# A minibinder on the edge of a UspA domain

The binder covers an exposed β-strand of the UspA domain protein from *Aminobacterium*, along with neighboring loops and helices. It pairs its own first strand with that edge and sets two helices alongside.

Target sequence: MKKALVAIDQSQNSQSLISYAFRFAEKNSIERLDFIHVVTRIDLTIPGYVDYPPHYNEDSIRQSFLNMIEKGMRESGASATPFEFVLATGTPYEEILRMAEKNKYELILIGHRGLSNLERFFIGSVAAKVVRHAPCNILVHLPKETEEPAKT

Starting binder, 74 residues: MSRREEARAAARAFLELRREAERGEIDAYLFALDGDRTTLRIFRRKDDREEEAGRERVSREEFSRALEELLAER

Backbone model:
């Protein structure tokens, strides 16, 4: 069974990646897409603090991603490839690689950058780690977001 | 030339792909592993077309090392 892992966040880049993933799956006979979002653990250096933030709502986050995936599927214009969504906690590249090793995906799809400049820099160094340790092919999707023209 | 030199050239080609991406010239790039997963090839993708972006096949370990070095040089 040919299947792929798609790493997403709540950015417009990920919205584009989802549509791309469905088109890619149709054209390349990928039979299943698994989407993953990794929530980073908030680790506060406050004396006595040992719990997760009290307002974390997993069901709300999961539904938001499911809505994004359904929207991307519709906008792709491609066949409705069966999919699942996984919400994980940890370091994004570690959780993505762990899942890929466990489930034997043929391909990992990730975004080139997310919503912030830190993610852009982080994606660069993550690329080296992912290329070193990935158990399968990796596709890095590139957004067509608006590029502001540079001043002369 | 040497595998190290080839890996550094491939890593530079990859960084050029990032610049092409920032200019909107490609849709994706692909790291394709060989069957024993010790070497890789890099492709650019645009409108369902794939084109090889650098040397055909490079050592995965040497590429990752070269990429880390180039990123550290700023």
């Amino acid at each position: 069974m040919k299947k792929a892992l798609v790493a997403i966040d709540q950015s417009q880049n990920s919205q584009s990646l989802i549509s791309y993933a469905f088109r890619f799956a149709e054209k390349n006979s990928i039979e299943r897409l698994d989407f993953i979002h990794v929530v980073t653990r908030i680790d506060l250096t406050i004396p006595g603090y040992v719990d997760y933030p009290p307002h974390y709502n997993e069901d709300s986050i999961r539904q938001s991603f499911l809505n994004m995936i359904e929207k991307g599927m519709r906008e792709s214009g491609a066949s409705a490839t069966p999919f699942e969504f996984v919400l994980a906690t940890g370091t994004p590249y570690e959780e993505i690689l762990r899942m890929a090793e466990k489930n034997k995906y043929e391909l990992i799809l990730i975004g080139h950058r997310g919503l912030s400049n830190l993610e852009r820099f982080f994606i660069g160094s993550v690329a080296a780690k992912v290329v070193r340790h990935a158990p399968c092919n990796i596709l890095v999707h590139l957004p067509k977001e608006t590029e502001e023209p540079a001043k002369t | 030339m040497s595998r190290r030199e080839e890996a550094r050239a491939a890593a530079r080609a990859f960084l050029e792909l990032r610049r092409e991406a920032e200019r909107g010239e490609i849709d994706a790039y692909l790291f394709a592993l060989d069957g024993d997963r010790t070497t890789l090839r890099i492709f650019r993708r645009k409108d369902d077309r794939e084109e090889e972006a650098g040397r055909e096949r490079v050592s995965r370990e040497e590429f990752s090392r070269a990429l880390e070095e180039l990123l550290a040089e700023r």

All structures and outcomes here come from computational prediction, and none has been checked by experiment. Each variant is compared with the parent, the best design so far, and its changes are carried forward only where stated.

## S64H/L71H

In the binder's second helix, Ser64 hydrogen-bonds to the backbone of target Arg132, and Leu71 touches target Gly124. Predicted binding is essentially unchanged. In a shifted pose, His64 still bonds to target Arg132 and His71 meets target Phe121, apparently an even trade.

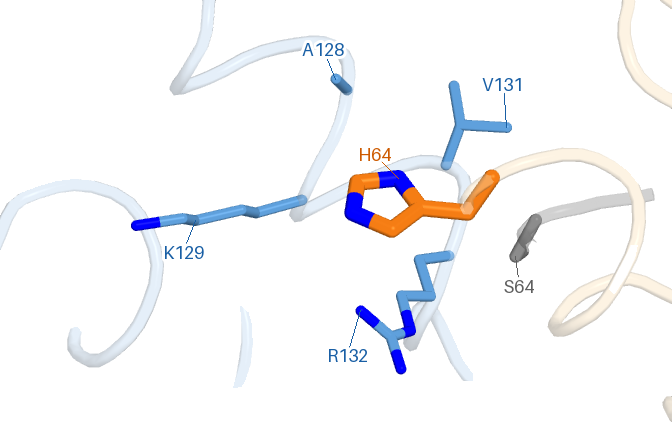
S64H near target Arg132, with the old side chain gray, the new one orange and target residues blue. Only one of the repeated predictions is pictured each time, with dashes for its possible hydrogen bonds; the text goes by what most predictions agree on, which may be fewer bonds.

## R18S/A32W

Arg18, in the binder's first helix, rests against target His112, while Ala32 on the pairing strand grazes target Asn137. Predicted binding is much weaker. No reliable pose emerges, so contacts cannot say which change is responsible.

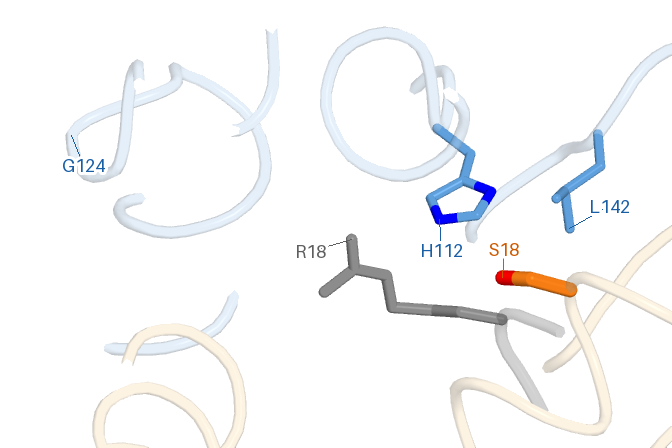
R18S with target His112, Gly124 and Leu142.

## A21F/R60D

Binder Ala21 touches target Leu142 from the first helix, and Arg60, in the second, hydrogen-bonds to the target backbone at Val131, Arg132 and Ala134. This variant is expected to be a far weaker binder. Its placement is uncertain, but aspartate cannot donate hydrogen bonds to backbone carbonyls as arginine does, a plausible cause.

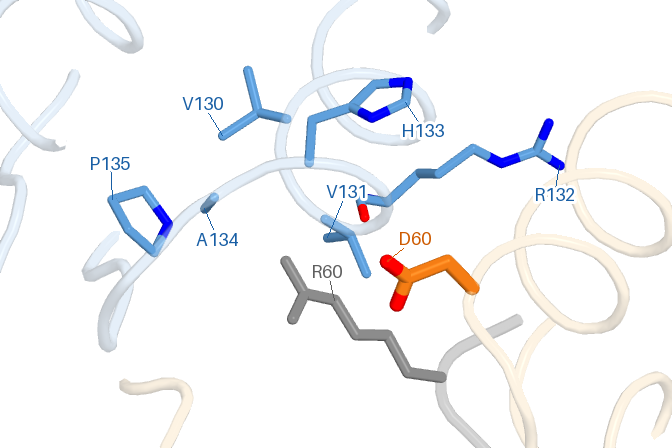
R60D laid onto the parent's pose, beside target Val131, Arg132 and Ala134.

## E16T/F31V

Glu16, in the binder's first helix, has no lasting contact, whereas Phe31 on the pairing strand lies against target Val131 and Ile138. The changes are predicted to diminish binding sharply. The pose shifts, and Val31 keeps the backbone bond to target Ile138 but loses both side-chain contacts, suggesting that it underfills the site in this setting.

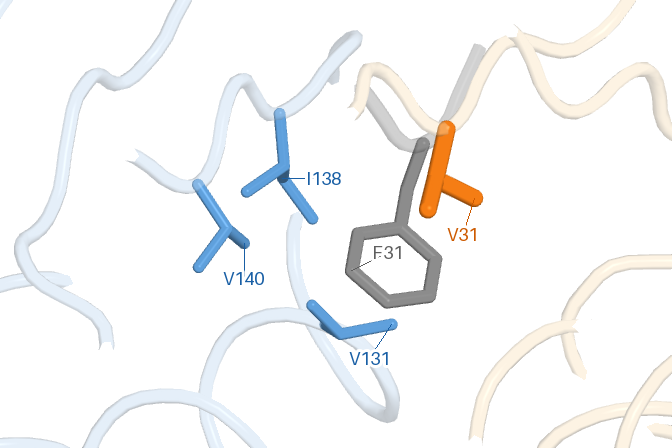
F31V with target Val131, Ile138 and Val140.

## R45K/R65E

From the binder's second strand, Arg45 hydrogen-bonds to target Tyr20 and leans on target Phe24; the binder's helical Arg65 skims target Arg132. Predicted binding stays about level. Lys45 and Glu65 only brush target Tyr20 and Arg132, respectively, so neither binder arginine seems essential.

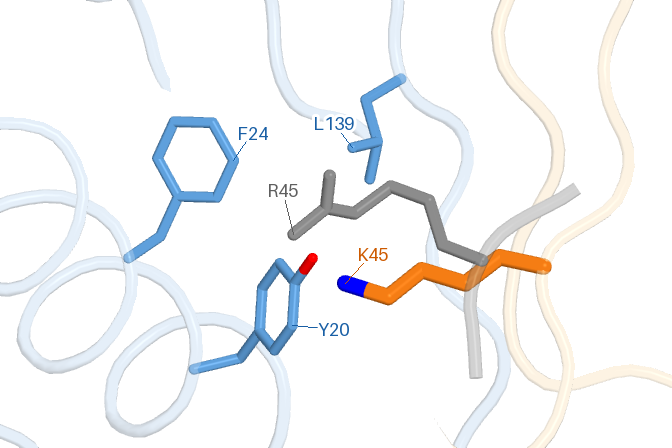
R45K with target Tyr20 and Phe24.

## L33F/D48G

Binder Leu33, on the pairing strand, touches target Cys136, and loop residue Asp48 forms a salt bridge with target Lys27. Predicted binding is weaker. Phe33 adds contacts with target Val131, Ala134 and Asn137, but Gly48 gives up the bridge. The lost charge pair or a poor fit of the ring may outweigh the added packing.

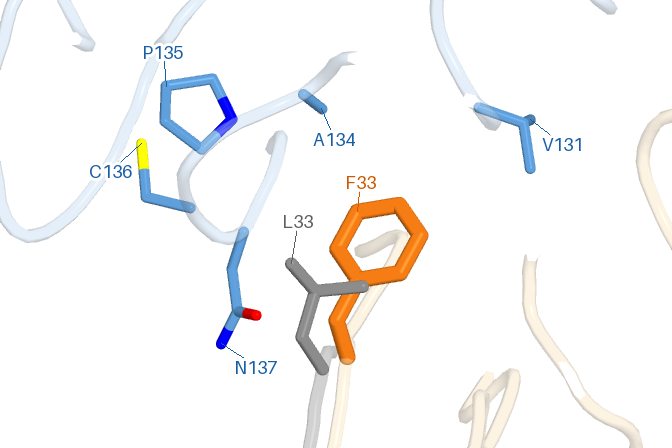
L33F with target Val131, Ala134, Cys136 and Asn137.

## A21V/R60M

Binder Ala21 sits against target Leu142, while Arg60 holds the backbone where a target helix ends. A much weaker binder is expected. Val21 retains its partner, and Met60 touches target Val131 and Arg132 in a shifted pose. Nonpolar contact probably cannot replace arginine's hydrogen bonds.

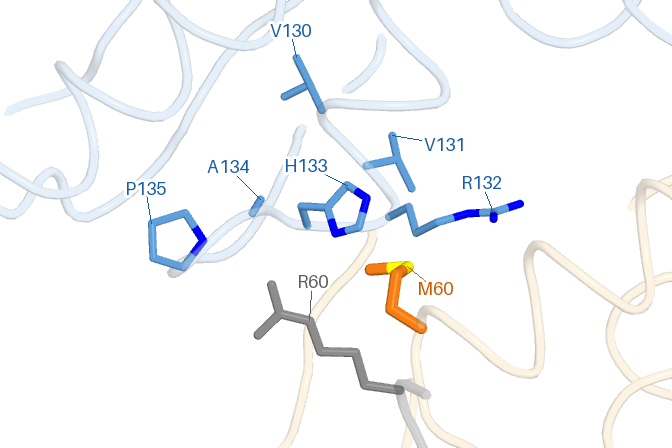
R60M with target Val131, Arg132 and Ala134.

## A28L/R60K

Ala28, on the binder's pairing strand, meets target Leu139, and Arg60 bonds to the target backbone. The pair is predicted to diminish binding greatly. The complex cannot be modelled with confidence. Leucine may crowd the paired strands, or lysine may fail to span the carbonyls that arginine's broad guanidinium group reaches.

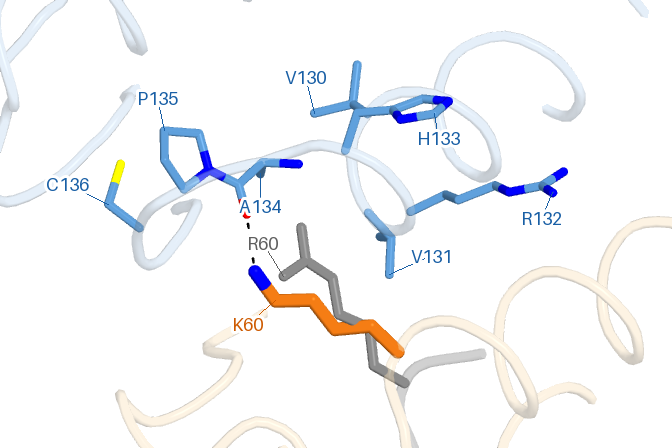
R60K with target Val131, Arg132 and Ala134.

## E22Y/Y29L

Binder Glu22, in the first helix, grazes target His112 and Arg113. Tyr29, on the pairing strand, hydrogen-bonds to target His112 and touches target Val140 and Leu142. Predicted binding is far weaker. Tyr22 engages target His112, Arg113 and Glu145, but the Leu29 side chain reaches only target Leu142. Losing the strand's aromatic ring may be the larger effect.

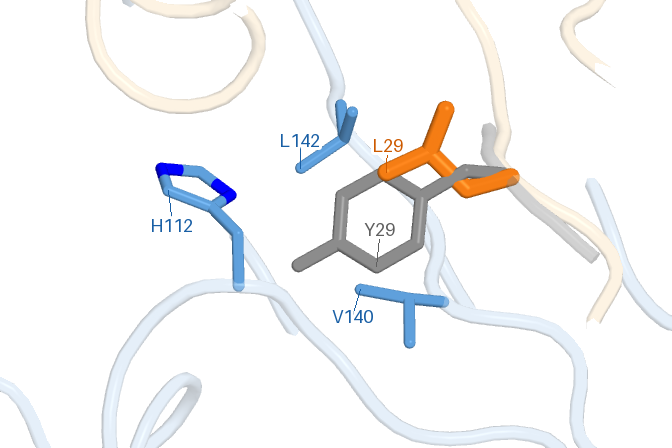
Y29L with target His112, Val140 and Leu142.

## A21H/S64Y

Binder Ala21 and Ser64 contact target Leu142 and Arg132, respectively. The variant is expected to bind about as well as the parent. His21 reaches target Phe122 and the stretch from Leu142 to Glu145, while Tyr64 rests on target Arg132 without a hydrogen bond. The pose moves and binder Tyr29 loses contacts, perhaps cancelling the gains.

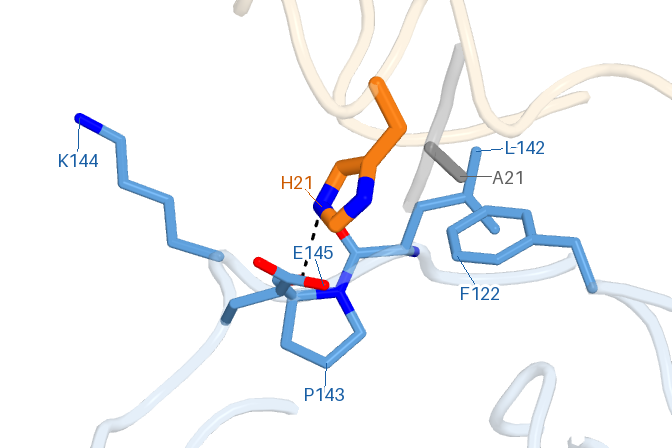
A21H with target Phe122 and Leu142 through Glu145.

## A32Q/S64N

Binder Ala32 scarcely reaches target Asn137, and Ser64 bonds to the backbone of target Arg132. Predicted binding is stronger, and this variant becomes the parent. Gln32 now lies against target Asn137, while Asn64 preserves serine's contacts. Glutamine's reach may help, though neither change is tested alone. The pose also shifts: binder Phe14, Leu17 and Arg18 gain contacts as Tyr29 loses those of its side chain.

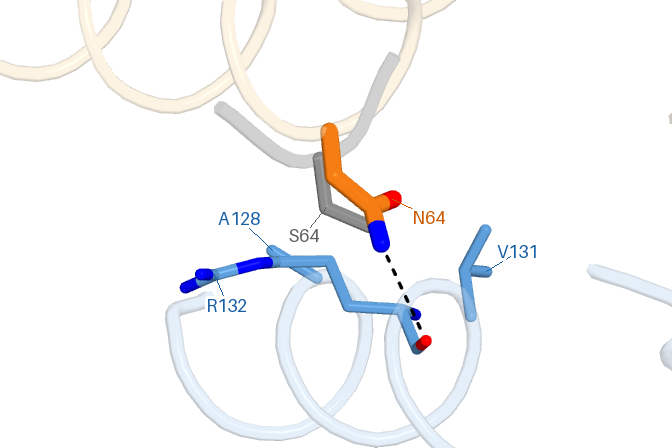
S64N with target Ala128, Val131 and Arg132.

## F14Y/R18M

In the parent's first helix, Phe14 touches target Val140 and Arg18 forms a salt bridge with target Glu145. These changes are predicted to diminish binding. Tyr14 moves to target Ile123, and Met18 to target His112 and Phe121. The cost may lie in the lost bridge or in a hydroxyl placed among nonpolar groups.

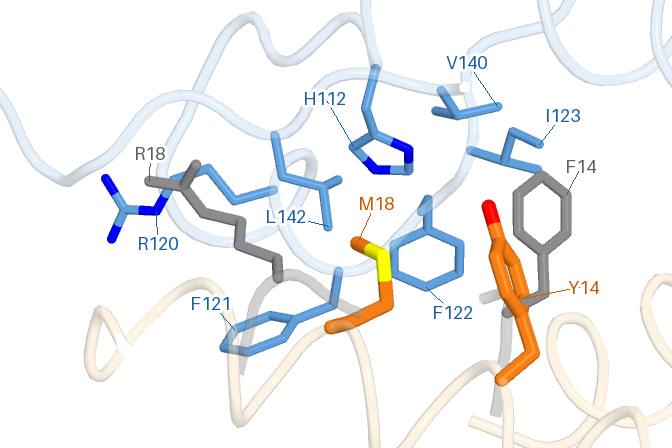
F14Y/R18M with target His112, Phe121, Ile123 and Val140.

## D27Q/R74F

Binder Asp27 pairs backbone to backbone with target Leu142, and the terminal Arg74 has no stable partner. Predicted binding is much weaker. Gln27 keeps the pairing and adds target Tyr20, while Phe74 stays free. A shift in pose strips away the first helix's recently gained contacts, which may explain the decline.

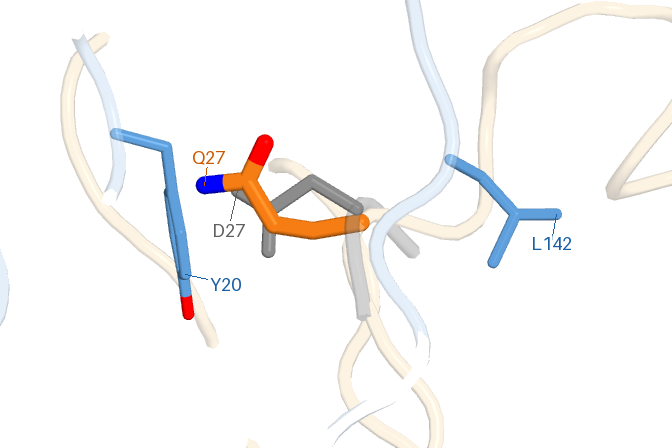
D27Q with target Tyr20 and Leu142.

## Y29F/R74Q

In this parent, Tyr29 holds target Val140 through the backbone alone, and Arg74 remains unengaged. The changes are predicted to boost binding, and both are carried forward. Phe29 keeps the backbone bond and nestles against target Phe122 and Leu142, while Gln74 only brushes target Arg120. Binder Phe14, Arg18 and Ala21 also gather around target Phe122, so removing the hydroxyl plausibly favors a nonpolar cluster, although the two changes are not separated.

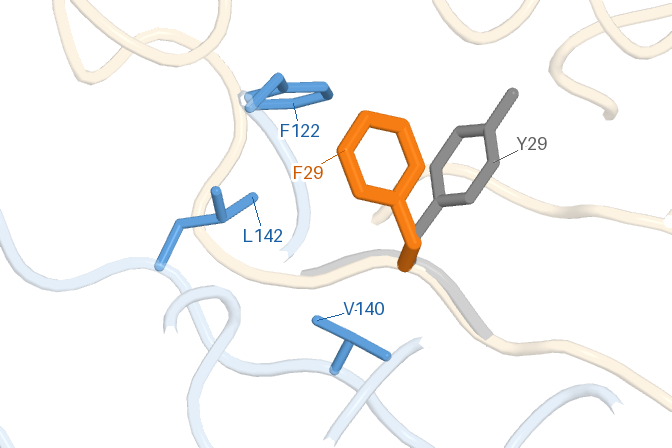
Y29F with target Phe122, Val140 and Leu142.

## A28F/D34E

Binder Ala28 faces target Leu139, while loop residue Asp34 makes no persistent contact. The result is expected to be a far weaker binder. Phe28 adds target Tyr20 and Glu34 stays free, but binder Phe14 and Phe29 leave target Phe122. Bulk at position 28 probably pushes the binder out of place, consistent with A28L/R60K.

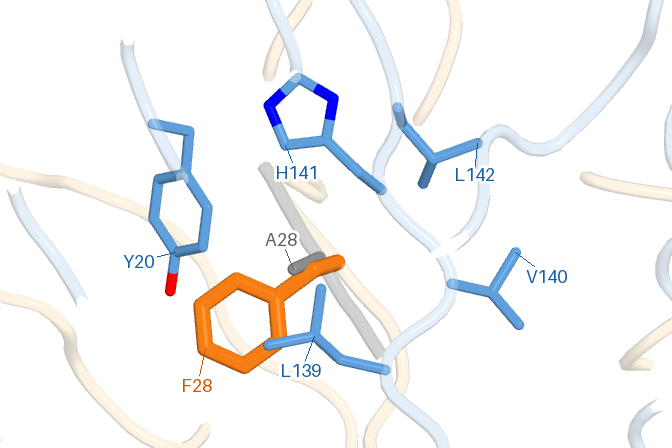
A28F with target Tyr20 and Leu139.

## L17G/F31V

Binder Leu17 now has no steady partner, while Phe31 contacts target Val131, Ile138 and Val140. Predicted binding hardly changes. Val31 retains packing with target Val131, and the pose shifts so that binder Phe14 reaches target Val131 and Val140. That ring may fill the vacated space, a compensation not seen with E16T/F31V.

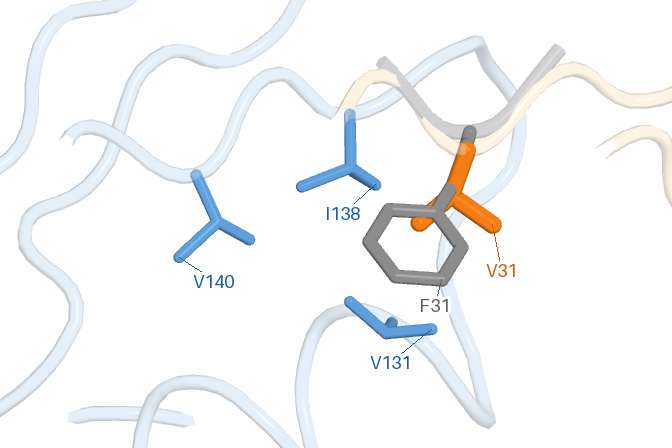
F31V beside target Val131, Ile138 and Val140.

## F31N/D48E

Binder Phe31 covers the same nonpolar patch, and Asp48 pairs with target Lys27. Much weaker binding is predicted. In a shifted pose, Asn31 keeps only the backbone bond to target Ile138, and Glu48 finds no lasting partner. A polar amide likely suits the patch poorly, and the lost salt bridge may add to the cost.

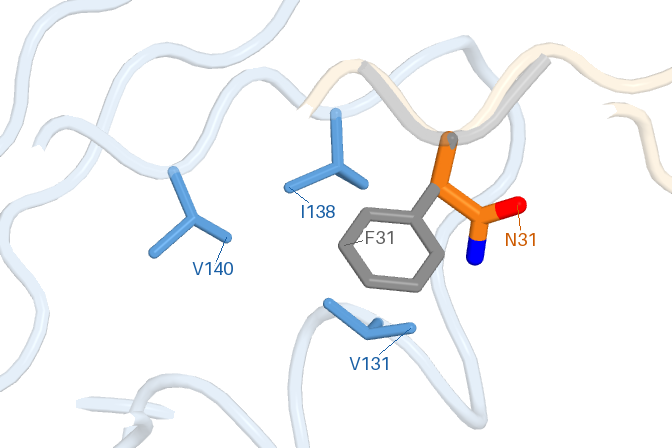
F31N with target Val131, Ile138 and Val140.

## F31V/L71F

Binder Phe31 spans target Val131, Ile138 and Val140, while Leu71 now touches target Phe121. The pair is predicted to diminish binding severely. Phe71 keeps leucine's partner, but the Val31 side chain reaches only target Val131. Binder Phe14 does not move in this time, which may leave the patch underfilled.

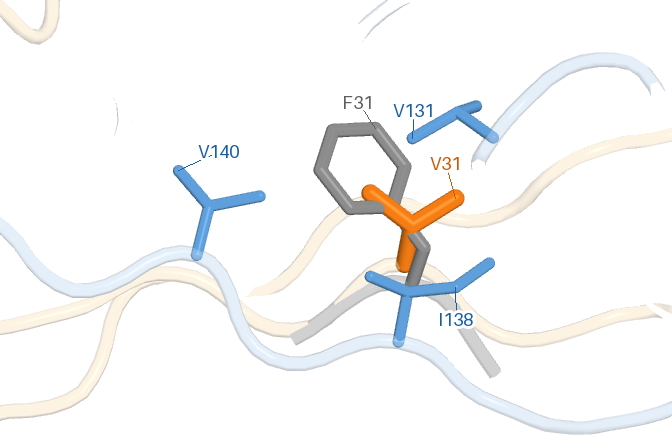
F31V near target Val131, Ile138 and Val140.

## F14L/R45Y

Binder Phe14 lies against target Phe122 and Ile123, and Arg45 engages target Tyr20 and Phe24. Predicted binding is far weaker. Leu14 keeps only target Phe122, and Tyr45 only target Phe24. Since R45K/R65E loses the same hydrogen bond without evident cost, the smaller Leu14 or the bulky Tyr45 ring is a likelier cause.

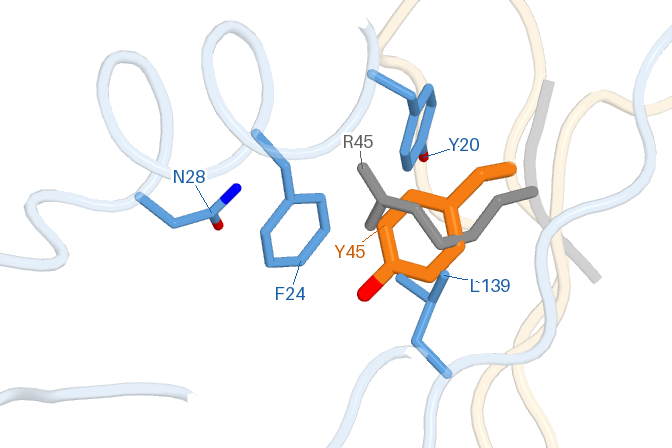
R45Y with target Tyr20 and Phe24.

## The resulting design

The best design overall is Y29F/A32Q/S64N/R74Q. Its interface is modelled confidently, and it is expected to be a far stronger binder than the starting design.

Final sequence: MSRREEARAAARAFLELRREAERGEIDAFLFQLDGDRTTLRIFRRKDDREEEAGRERVSREEFNRALEELLAEQ

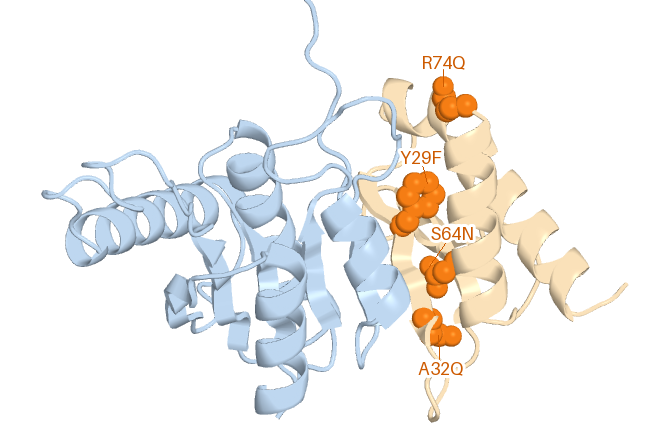
The final complex, with the target pale blue, the binder pale orange and side chains that differ from the start as orange spheres.

## What this target wants

The predictions favor a binder strand whose backbone at positions 27, 29, 31 and 33 bonds to the target's exposed edge. Along it, they prefer phenylalanine at 29 and 31 to cover nonpolar surface, and a small alanine at 28. From the helices, binder Phe14 joins the cluster around target Phe122, and Arg60 supplies hydrogen bonds to the target backbone. Every variant replacing that arginine fares much worse, though each carries a second change. Binder Gln32 and Asn64 are favored as a pair, and position 64 also tolerates larger side chains.

The same predictions argue against bulk at binder position 28, leucine at 29, and a small or polar residue at 31 unless another side chain covers the patch. Added contacts are a poor guide by themselves, since several variants gain them while losing existing ones and are predicted to bind more weakly.